This notebook followed a 65-residue minibinder against an ASCH domain-containing protein from Pseudomonadota. The structures and binding outcomes below were all computed; none was measured.

Target sequence: MMGSIDDFWLRCRARLAPDDPGDRYRVRRIGNAQKLSESLLGLIISGEKTGLFSNPDEILPRPTAAEYFVFTDFGGRPRCAVRLLEARLIRFADVGPGETACESPAARDVTAWREIHGGYWRRMREAEGGSFSEDMLLLFQRFEVIYAEPPPAG

The site combined helix residues (Gln34 to Leu36, Ile116 to Met124, Glu126 to Glu128), strand residues Arg28 and Arg29, and loop residues including Ile30 to Ala33 and Phe74. It offered greasy and aromatic surface alongside charges of both signs.

Starting design: MFTEKELKRIKRLAKFLADELKDDEDSEEDVELFKEIAKNAEKMSDEELIEYAALMKEHTRGAYN

Folding the sequences together gives this model.
Amino acid sequence: MMGSIDDFWLRCRARLAPDDPGDRYRVRRIGNAQKLSESLLGLIISGEKTGLFSNPDEILPRPTAAEYFVFTDFGGRPRCAVRLLEARLIRFADVGPGETACESPAARDVTAWREIHGGYWRRMREAEGGSFSEDMLLLFQRFEVIYAEPPPAG
Amino acid sequence: MFTEKELKRIKRLAKFLADELKDDEDSEEDVELFKEIAKNAEKMSDEELIEYAALMKEHTRGAYN
């Protein structure tokens, strides 16, 4: 049954009625495991994280500015809706404070961001039989939360 | 049909994911599956390996997004 995310979007539209975002949205899962999903979504919903970096081909077609997304946890449960304000390719080497200011507090410092994200990308690229390069492209996305629901009680 | 080279890559990715997720309590079942893939991928059917590759890909998406 697909109704859970569609129902979530209908509640979002009803809440925003004078500024109804319409019937078009996309779905994106946040995080690669449930514990990380909960942490990242908490930061997004609280407003502490207003952007993200991803592999440019993680979802297709590539996200673009003005699109609406419902962000889900790892199990596919909808948690918030966002409007993308910015989506652009950037080289890892070129990420700076202007981009990392959108990250969680632990990753807003560019050096910390490079250690956290660079470390992961190196390990993953090596596991896939490739290598990490500072010239690798990321998709930087900046967004605003337009609607959120608390997690279910219990 | 998976080649020997493809199976080797599948095993390496499975090992990486098992190590990355080992302390995530909600991933315990997936971690055990990834360990099994790393050990025995050549004994799995093509249909299983297609499904497991898709599952592993989902676990490489979204890290630190």

In the starting model, binder helix 1 placed Phe16 against the target's Tyr120, Arg123, Met124 and Ala127, and paired Glu20 with Arg123. The binder's Glu58 paired with the target's Arg29, while its C-terminal tail lay near Asn32, His117 and Tyr120. Each trial below altered the best design so far.

## Trial 1

The substitutions were glutamate in place of Arg12, tyrosine in place of Asp30, methionine in place of Thr60 and phenylalanine in place of Tyr64. The variant was less likely to bind, by the model, and the best design so far stayed. Arg12, on helix 1, had lain near the target's Glu126 and Glu128; a glutamate there probably invited repulsion. Thr60 had packed on Met124, and Tyr64 on His117 and Tyr120. The variant had no reliable placement, so its new contacts could not be read.

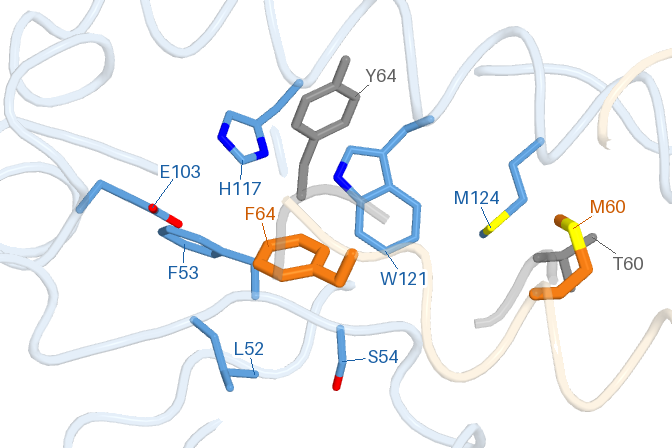
Close-up of phenylalanine in place of Tyr64 and methionine in place of Thr60, old side chains gray, new ones orange, and target residues, including His117 and Met124, blue. Here and below, any dashes link polar atoms that lie close in one sampled model; the discussion ignores those that don't recur across predictions.

## Trial 2

Isoleucine replaced Glu20, lysine replaced Asp24 and leucine replaced Glu58. By the model, this design was less likely to bind and was set aside. Glu20 and Glu58 had formed salt bridges with the target's Arg123 and Arg29, and Asp24, in a loop, had packed on Lys35. All three substitutions removed a negative charge facing a positive one, a likely reason for the loss, though the model gave no dependable pose to confirm it.

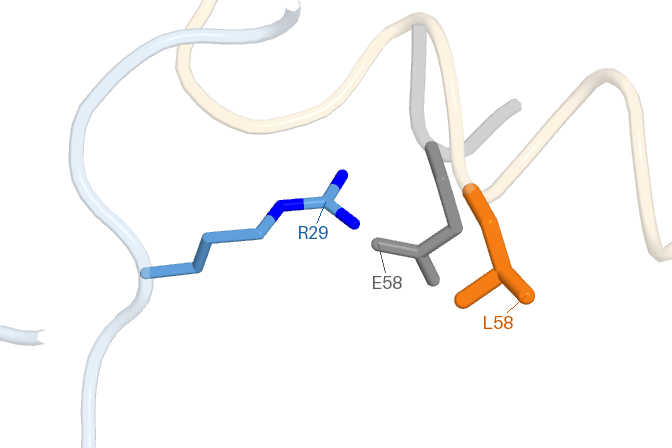
Close-up of leucine in place of Glu58, with the target's Arg29.

## Trial 3

Glutamine took the place of Arg9 on helix 1, and glutamate that of Asp26 in the following loop. The model rated the variant about as likely to bind as before, so the best design so far was kept. Gln9 packed on the target's Gly129, and Glu26 on Gln34, where the old side chains had made only glancing contact. Arg12 and Asp24 also gained contacts. Perhaps these edge contacts were too minor to matter.

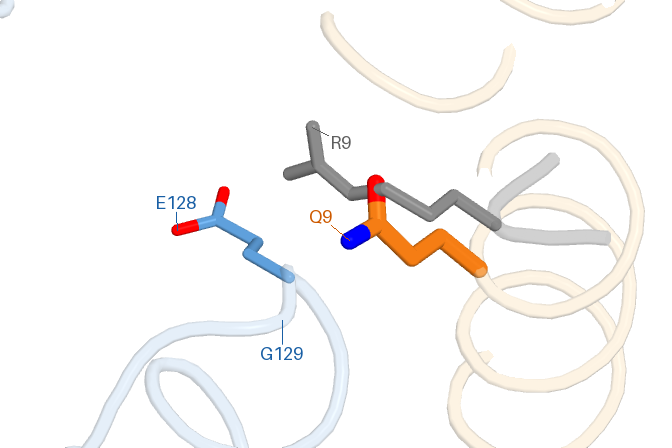
Close-up of glutamine in place of Arg9, with the target's Glu128 and Gly129.

## Trial 4

Methionine went in place of Leu13 and histidine in place of Tyr64. This pair was more likely to bind, by the model, and became the best design so far. On helix 1, Met13 packed on the target's Ala127 and Glu128, where Leu13 had made slight contact with Ala127. His64, in the tail, kept His117 and Tyr120 and added Trp121. Methionine's longer side chain may have helped, but the two effects were not separated.

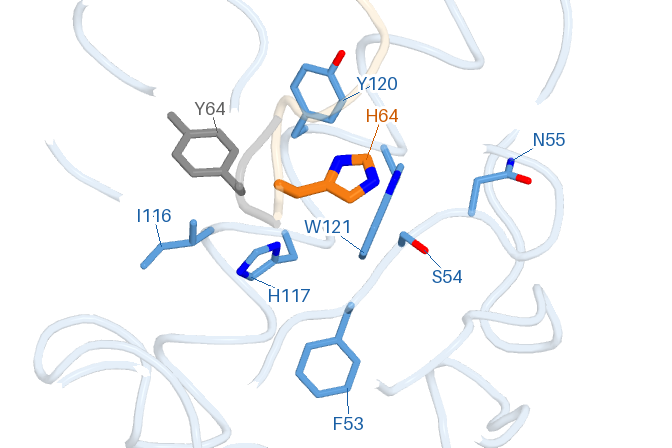
Close-up of histidine in place of Tyr64, with target residues including His117, Tyr120 and Trp121.

## Trial 5

The substitutions were tyrosine in place of Phe16, serine in place of Asp24 and proline in place of Gly62. Far less likely to bind, by the model, the variant was dropped. Phe16 had packed among Tyr120, Arg123, Met124 and Ala127; tyrosine's added polar group may have suited that largely greasy contact poorly. Asp24 had packed on Ala33 and Lys35, and Gly62's backbone had hydrogen-bonded to the target's Glu58. No trustworthy new pose emerged.

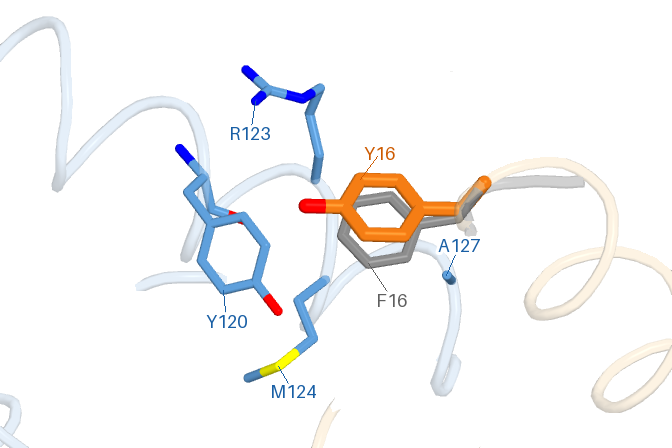
Close-up of tyrosine in place of Phe16, laid onto the earlier design's pose, with the target's Tyr120, Arg123, Met124 and Ala127.

## Trial 6

Alanine replaced Glu20 and lysine replaced Gly62. The model made this variant far less likely to bind, and it was not carried forward. Glu20 had packed on the target's Tyr120 and bridged to Arg123; alanine is small and uncharged, so it could not replace that pairing. Gly62 had again supplied a backbone hydrogen bond to the target's Glu58. The variant's own placement was too uncertain to interpret.

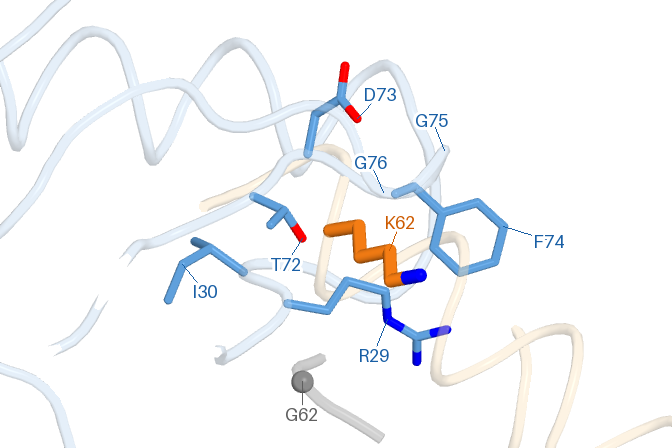
Close-up of lysine in place of Gly62, laid onto the earlier design's pose, with target residues including Arg29, Ile30 and Phe74.

## Trial 7

Two tail substitutions were made: proline in place of Ala63 and phenylalanine in place of Asn65. More likely to bind, by the model, this became the best design so far. Phe65 packed on the target's Leu36, Ile116, His117 and Tyr120 while its backbone kept a hydrogen bond to Lys49. Asn65's contacts with Ile30, Gly31 and Leu52 were given up, as were His64's with His117 and Trp121. A large aromatic side chain plausibly suited this greasy patch; proline's share is unknown.

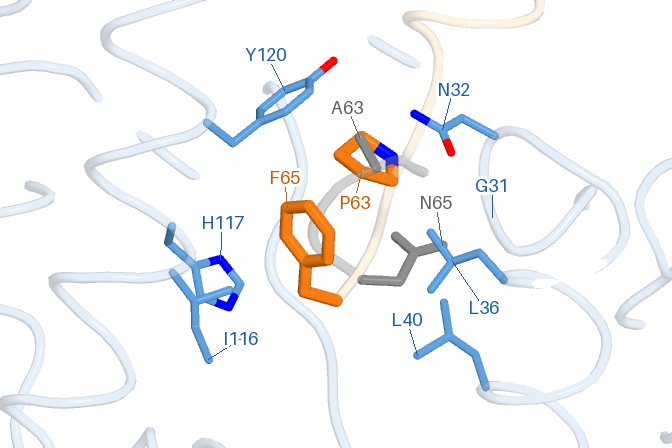
Close-up of phenylalanine in place of Asn65 and proline in place of Ala63, the old binder laid onto the new pose, with target residues including Leu36, Ile116 and Tyr120.

## Trial 8

Glycine was placed at Asp26 and histidine at Phe65. This version was less likely to bind, by the model, so the previous design remained. His65 kept the backbone bond to Lys49 and packing on Ile116, but lost Leu36, His117 and Tyr120. Being smaller and more polar than phenylalanine, it probably covered the patch less well. Asp24 meanwhile gained a hydrogen bond to Leu36's backbone.

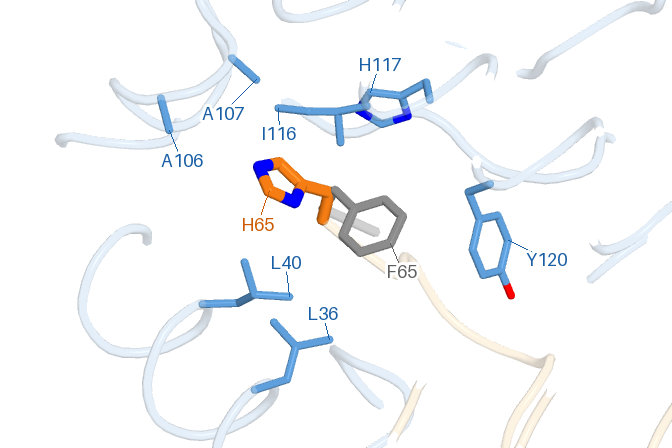
Close-up of histidine in place of Phe65, with target residues including Leu36, Ile116, His117 and Tyr120.

## Trial 9

Asparagine replaced Arg9, glutamate replaced Asp26, arginine replaced Glu58 and leucine replaced Phe65. The model judged the combination less likely to bind, and the best design so far stood. Arg58 sat near the target's Arg29, so like charges replaced a salt bridge, a probable handicap. Leu65 held Ile116 and His117 but lost Leu36, Tyr120 and the Lys49 bond. Glu26 packed on Gln34 yet lay close to the target's Glu38.

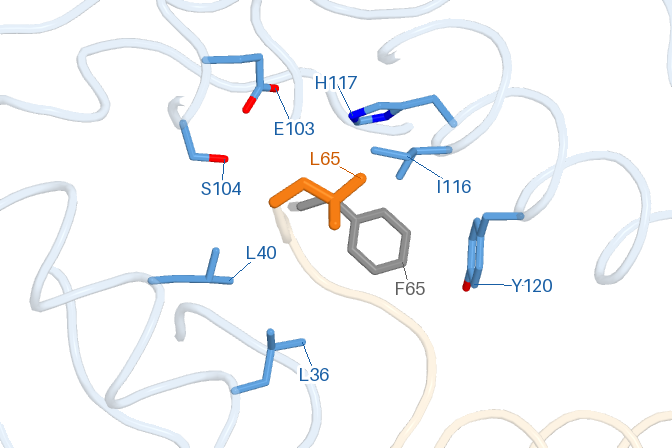
Close-up of leucine in place of Phe65, with target residues including Leu36, Ile116, His117 and Tyr120.

## Trial 10

Valine went in for Leu17, methionine for Ser27, aspartate for Glu42 and phenylalanine for His59. Together they were more likely to bind, by the model, and set a new best design so far. Met27 packed on the target's Ala33 and Phe74. Phe59 also packed on Phe74 and kept its backbone bond to Asn32, though His59's side-chain bond there was lost. More greasy surface around Phe74 may explain the gain. Positions 17 and 42 had no steady target contact before or after.

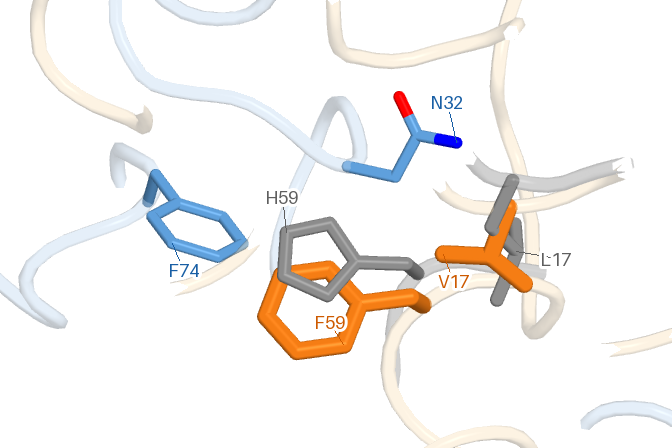
Close-up of phenylalanine in place of His59 and valine in place of Leu17, with the target's Asn32 and Phe74.

## Trial 11

Glycine replaced Glu20 and glutamate replaced Pro63. Far less likely to bind, by the model, this variant was rejected. Gly20 made no steady contact, ending the pairing with the target's Arg123, a likely cost. Glu63 gained a salt bridge with Lys49 but lay near the target's Glu103, and it lost Pro63's packing on Ile30 and Leu52. Phe65's backbone bond to Lys49 also disappeared.

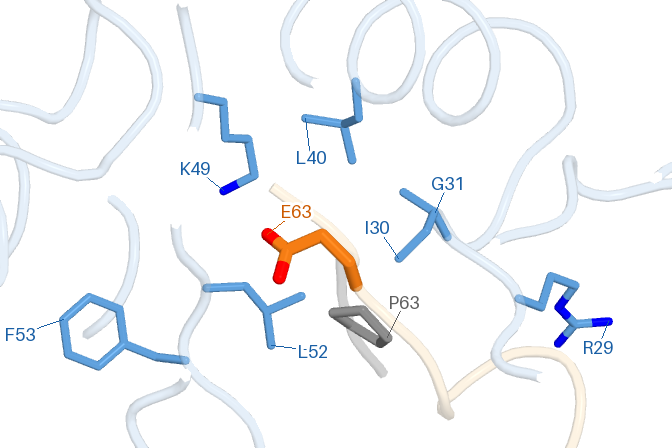
Close-up of glutamate in place of Pro63, with target residues including Ile30, Gly31, Lys49 and Leu52.

## Trial 12

The substitutions were valine in place of Phe16, glutamine in place of Asp24, isoleucine in place of Arg61 and leucine in place of His64. The model called the result far less likely to bind, and nothing was carried forward. Val16 touched only Met124 of Phe16's four partners, probably because it is smaller. Gln24 kept Ala33 but lost Lys35 and the backbone bonds. Leu64 packed on Gly31, Asn32, Leu36 and Tyr120, without His64's hydrogen bonds to Asn32 and Tyr120.

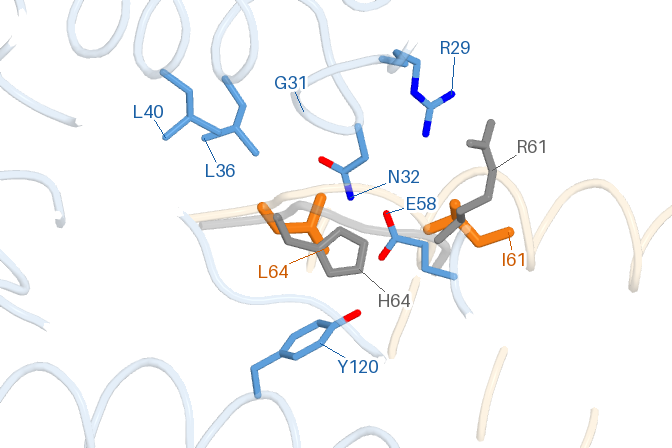
Close-up of leucine in place of His64 and isoleucine in place of Arg61, with target residues including Asn32, Leu36, Glu58 and Tyr120.

## Trial 13

Glycine replaced both Ala14 and Asp26, and tyrosine replaced Asp30. This set was more likely to bind, by the model, and became the best design so far. The contacts did not clearly explain why. Gly14 had no steady target contact, Gly26 touched Gln34 only lightly and Tyr30 grazed Phe74. Asp24 gained a bond to Leu36's backbone, but Glu25 lost its salt bridge with Lys35 and His64 its bond to Tyr120.

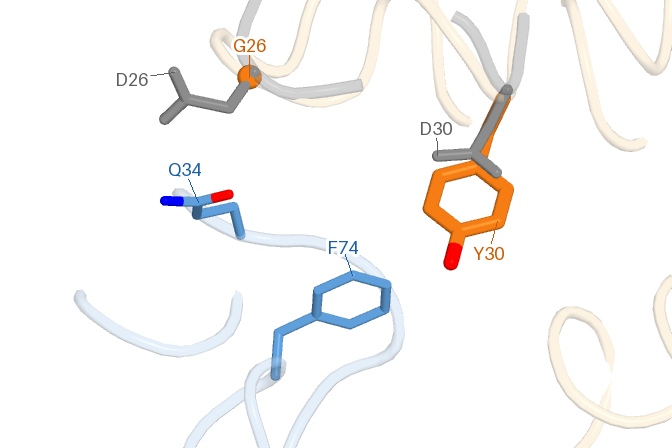
Close-up of glycine in place of Asp26 and tyrosine in place of Asp30, with the target's Gln34 and Phe74.

## Trial 14

Tyrosine replaced Glu25 and leucine replaced Phe65. By the model, the pair was far less likely to bind, leaving the earlier design in place. Tyr25 still packed on the target's Lys35. Leu65 kept Ile116 and the backbone bond to Lys49 but lost His117 and Tyr120, perhaps because it is smaller and not aromatic. Gly62's backbone bond to the target's Glu58 was lost too.

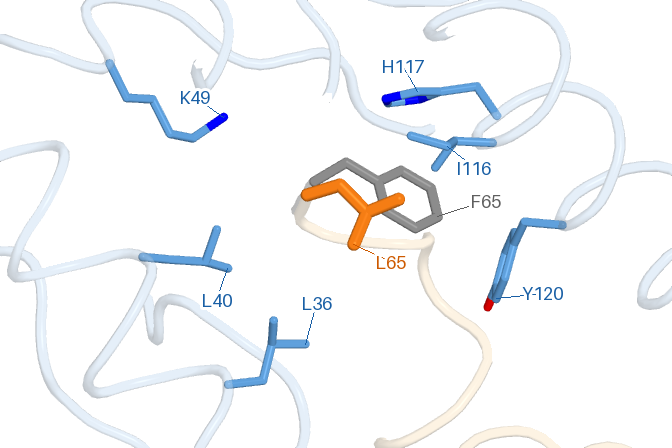
Close-up of leucine in place of Phe65, with target residues including Lys49, Ile116, His117 and Tyr120.

## Trial 15

Lysine took over from Met13, and histidine from Tyr30. The variant was less likely to bind, by the model, and was passed over. Met13 had packed on the target's Ala127 and Glu128; Lys13 only grazed Ala127, possibly because a charged side chain suited that packing less well. His30 lost Tyr30's light touch on Phe74.

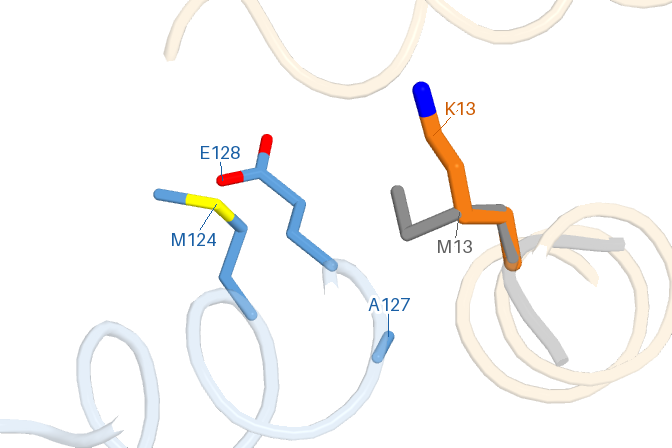
Close-up of lysine in place of Met13, with the target's Met124, Ala127 and Glu128.

## Trial 16

Arginine replaced His64 and histidine replaced Phe65. Far less likely to bind, by the model, the double change was discarded. The whole pose shifted. Arg64 contacted Asn32 and Leu36 in place of Ile30, Gly31 and the target's Glu58. His65 held only Ile116, consistent with a smaller, more polar side chain serving the patch poorly. Asp24 lost its contacts with Gln34 and Lys35.

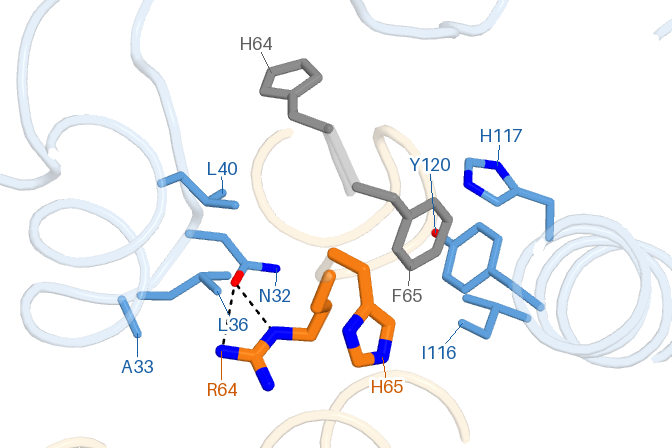
Close-up of histidine in place of Phe65 and arginine in place of His64, with target residues including Asn32, Leu36, Ile116 and Tyr120.

## Trial 17

Proline was substituted for Met13 and phenylalanine for Glu25. The model found this variant far less likely to bind, so the best design so far held. Met13 had packed on Ala127 and Glu128, and Glu25 on Lys35. Phenylalanine removed a negative charge beside that lysine, which may have contributed. With no dependable pose, the losses could not be apportioned.

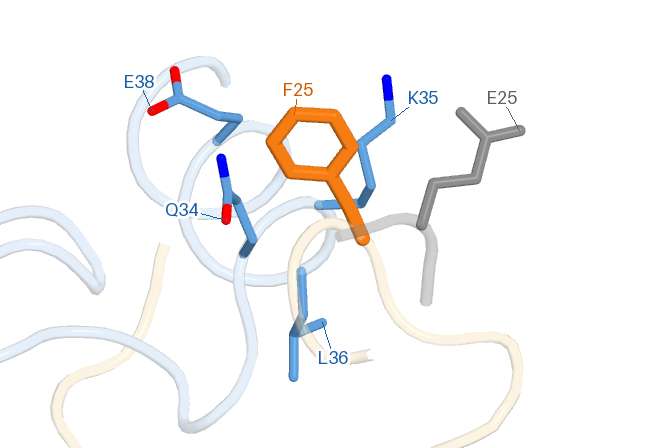
Close-up of phenylalanine in place of Glu25, laid onto the earlier design's pose, with target residues including Gln34, Lys35 and Glu38.

## Trial 18

Lysine replaced Phe16, tyrosine replaced Phe59 and leucine replaced His64. This was far less likely to bind, by the model, and was not adopted. Lys16 would have brought a positive charge toward the target's Arg123 and lost Phe16's greasy packing, a likely problem. Phe59 had packed on Phe74, and His64 had hydrogen-bonded to Gly31's backbone and the target's Glu58. The new arrangement remained unresolved.

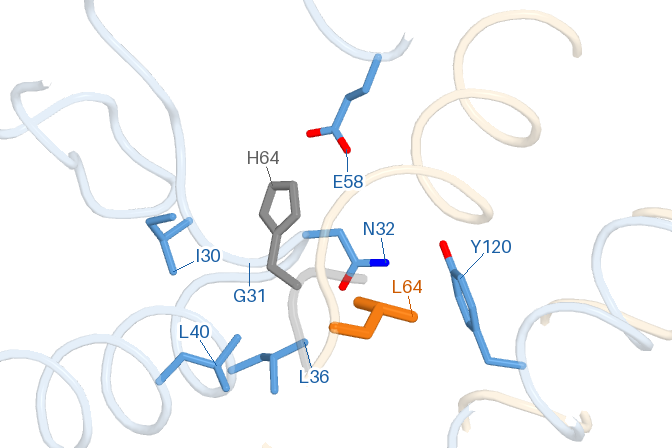
Close-up of leucine in place of His64, with target residues including Ile30, Gly31, Asn32 and Glu58.

## The final design

The overall best was the design from trial 13, far more likely to bind than the start, by the model.

Final design: MFTEKELKRIKRMGKFVADELKDDEGMEEYVELFKEIAKNADKMSDEELIEYAALMKEFTRGPHF

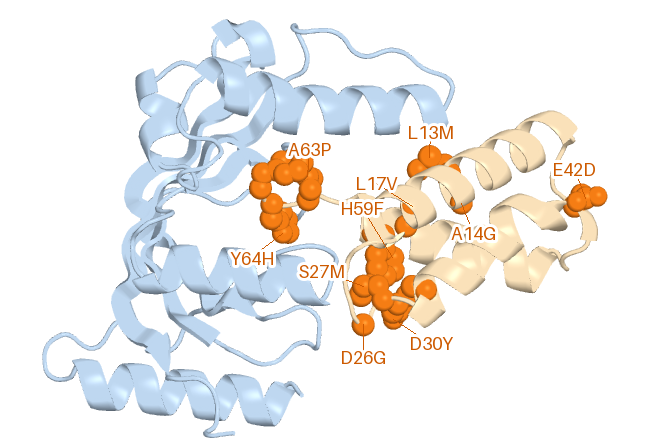
The whole final complex, target pale blue and binder pale orange, with side chains that differ from the start shown as orange spheres.

## What this target wants from a binder

The predictions favored phenylalanine at position 16, against Tyr120, Arg123, Met124 and Ala127; tyrosine, valine and lysine all appeared in losing sets. They also favored phenylalanine at 65, over Ile116, His117 and Tyr120. Histidine and leucine there each lost twice, always with company.

Negative charge appeared useful at 20, facing Arg123, and at 24, near Lys35. Every replacement tried at either position came in a losing combination. Glu58 also looked worth keeping near Arg29, and arginine there risked repulsion.

Methionine at 13 and 27 and phenylalanine at 59 added greasy contact in winning sets, though none was tested alone. At 64, histidine fared better than the phenylalanine, leucine or arginine variants, again amid other changes. Gly62 seemed best left alone, and proline at 63 outlasted glutamate.

The predictions therefore advised against shrinking or charging the aromatic anchors, and against removing acids that face the target's arginines and lysine. The benefit of the last winning set remained unexplained.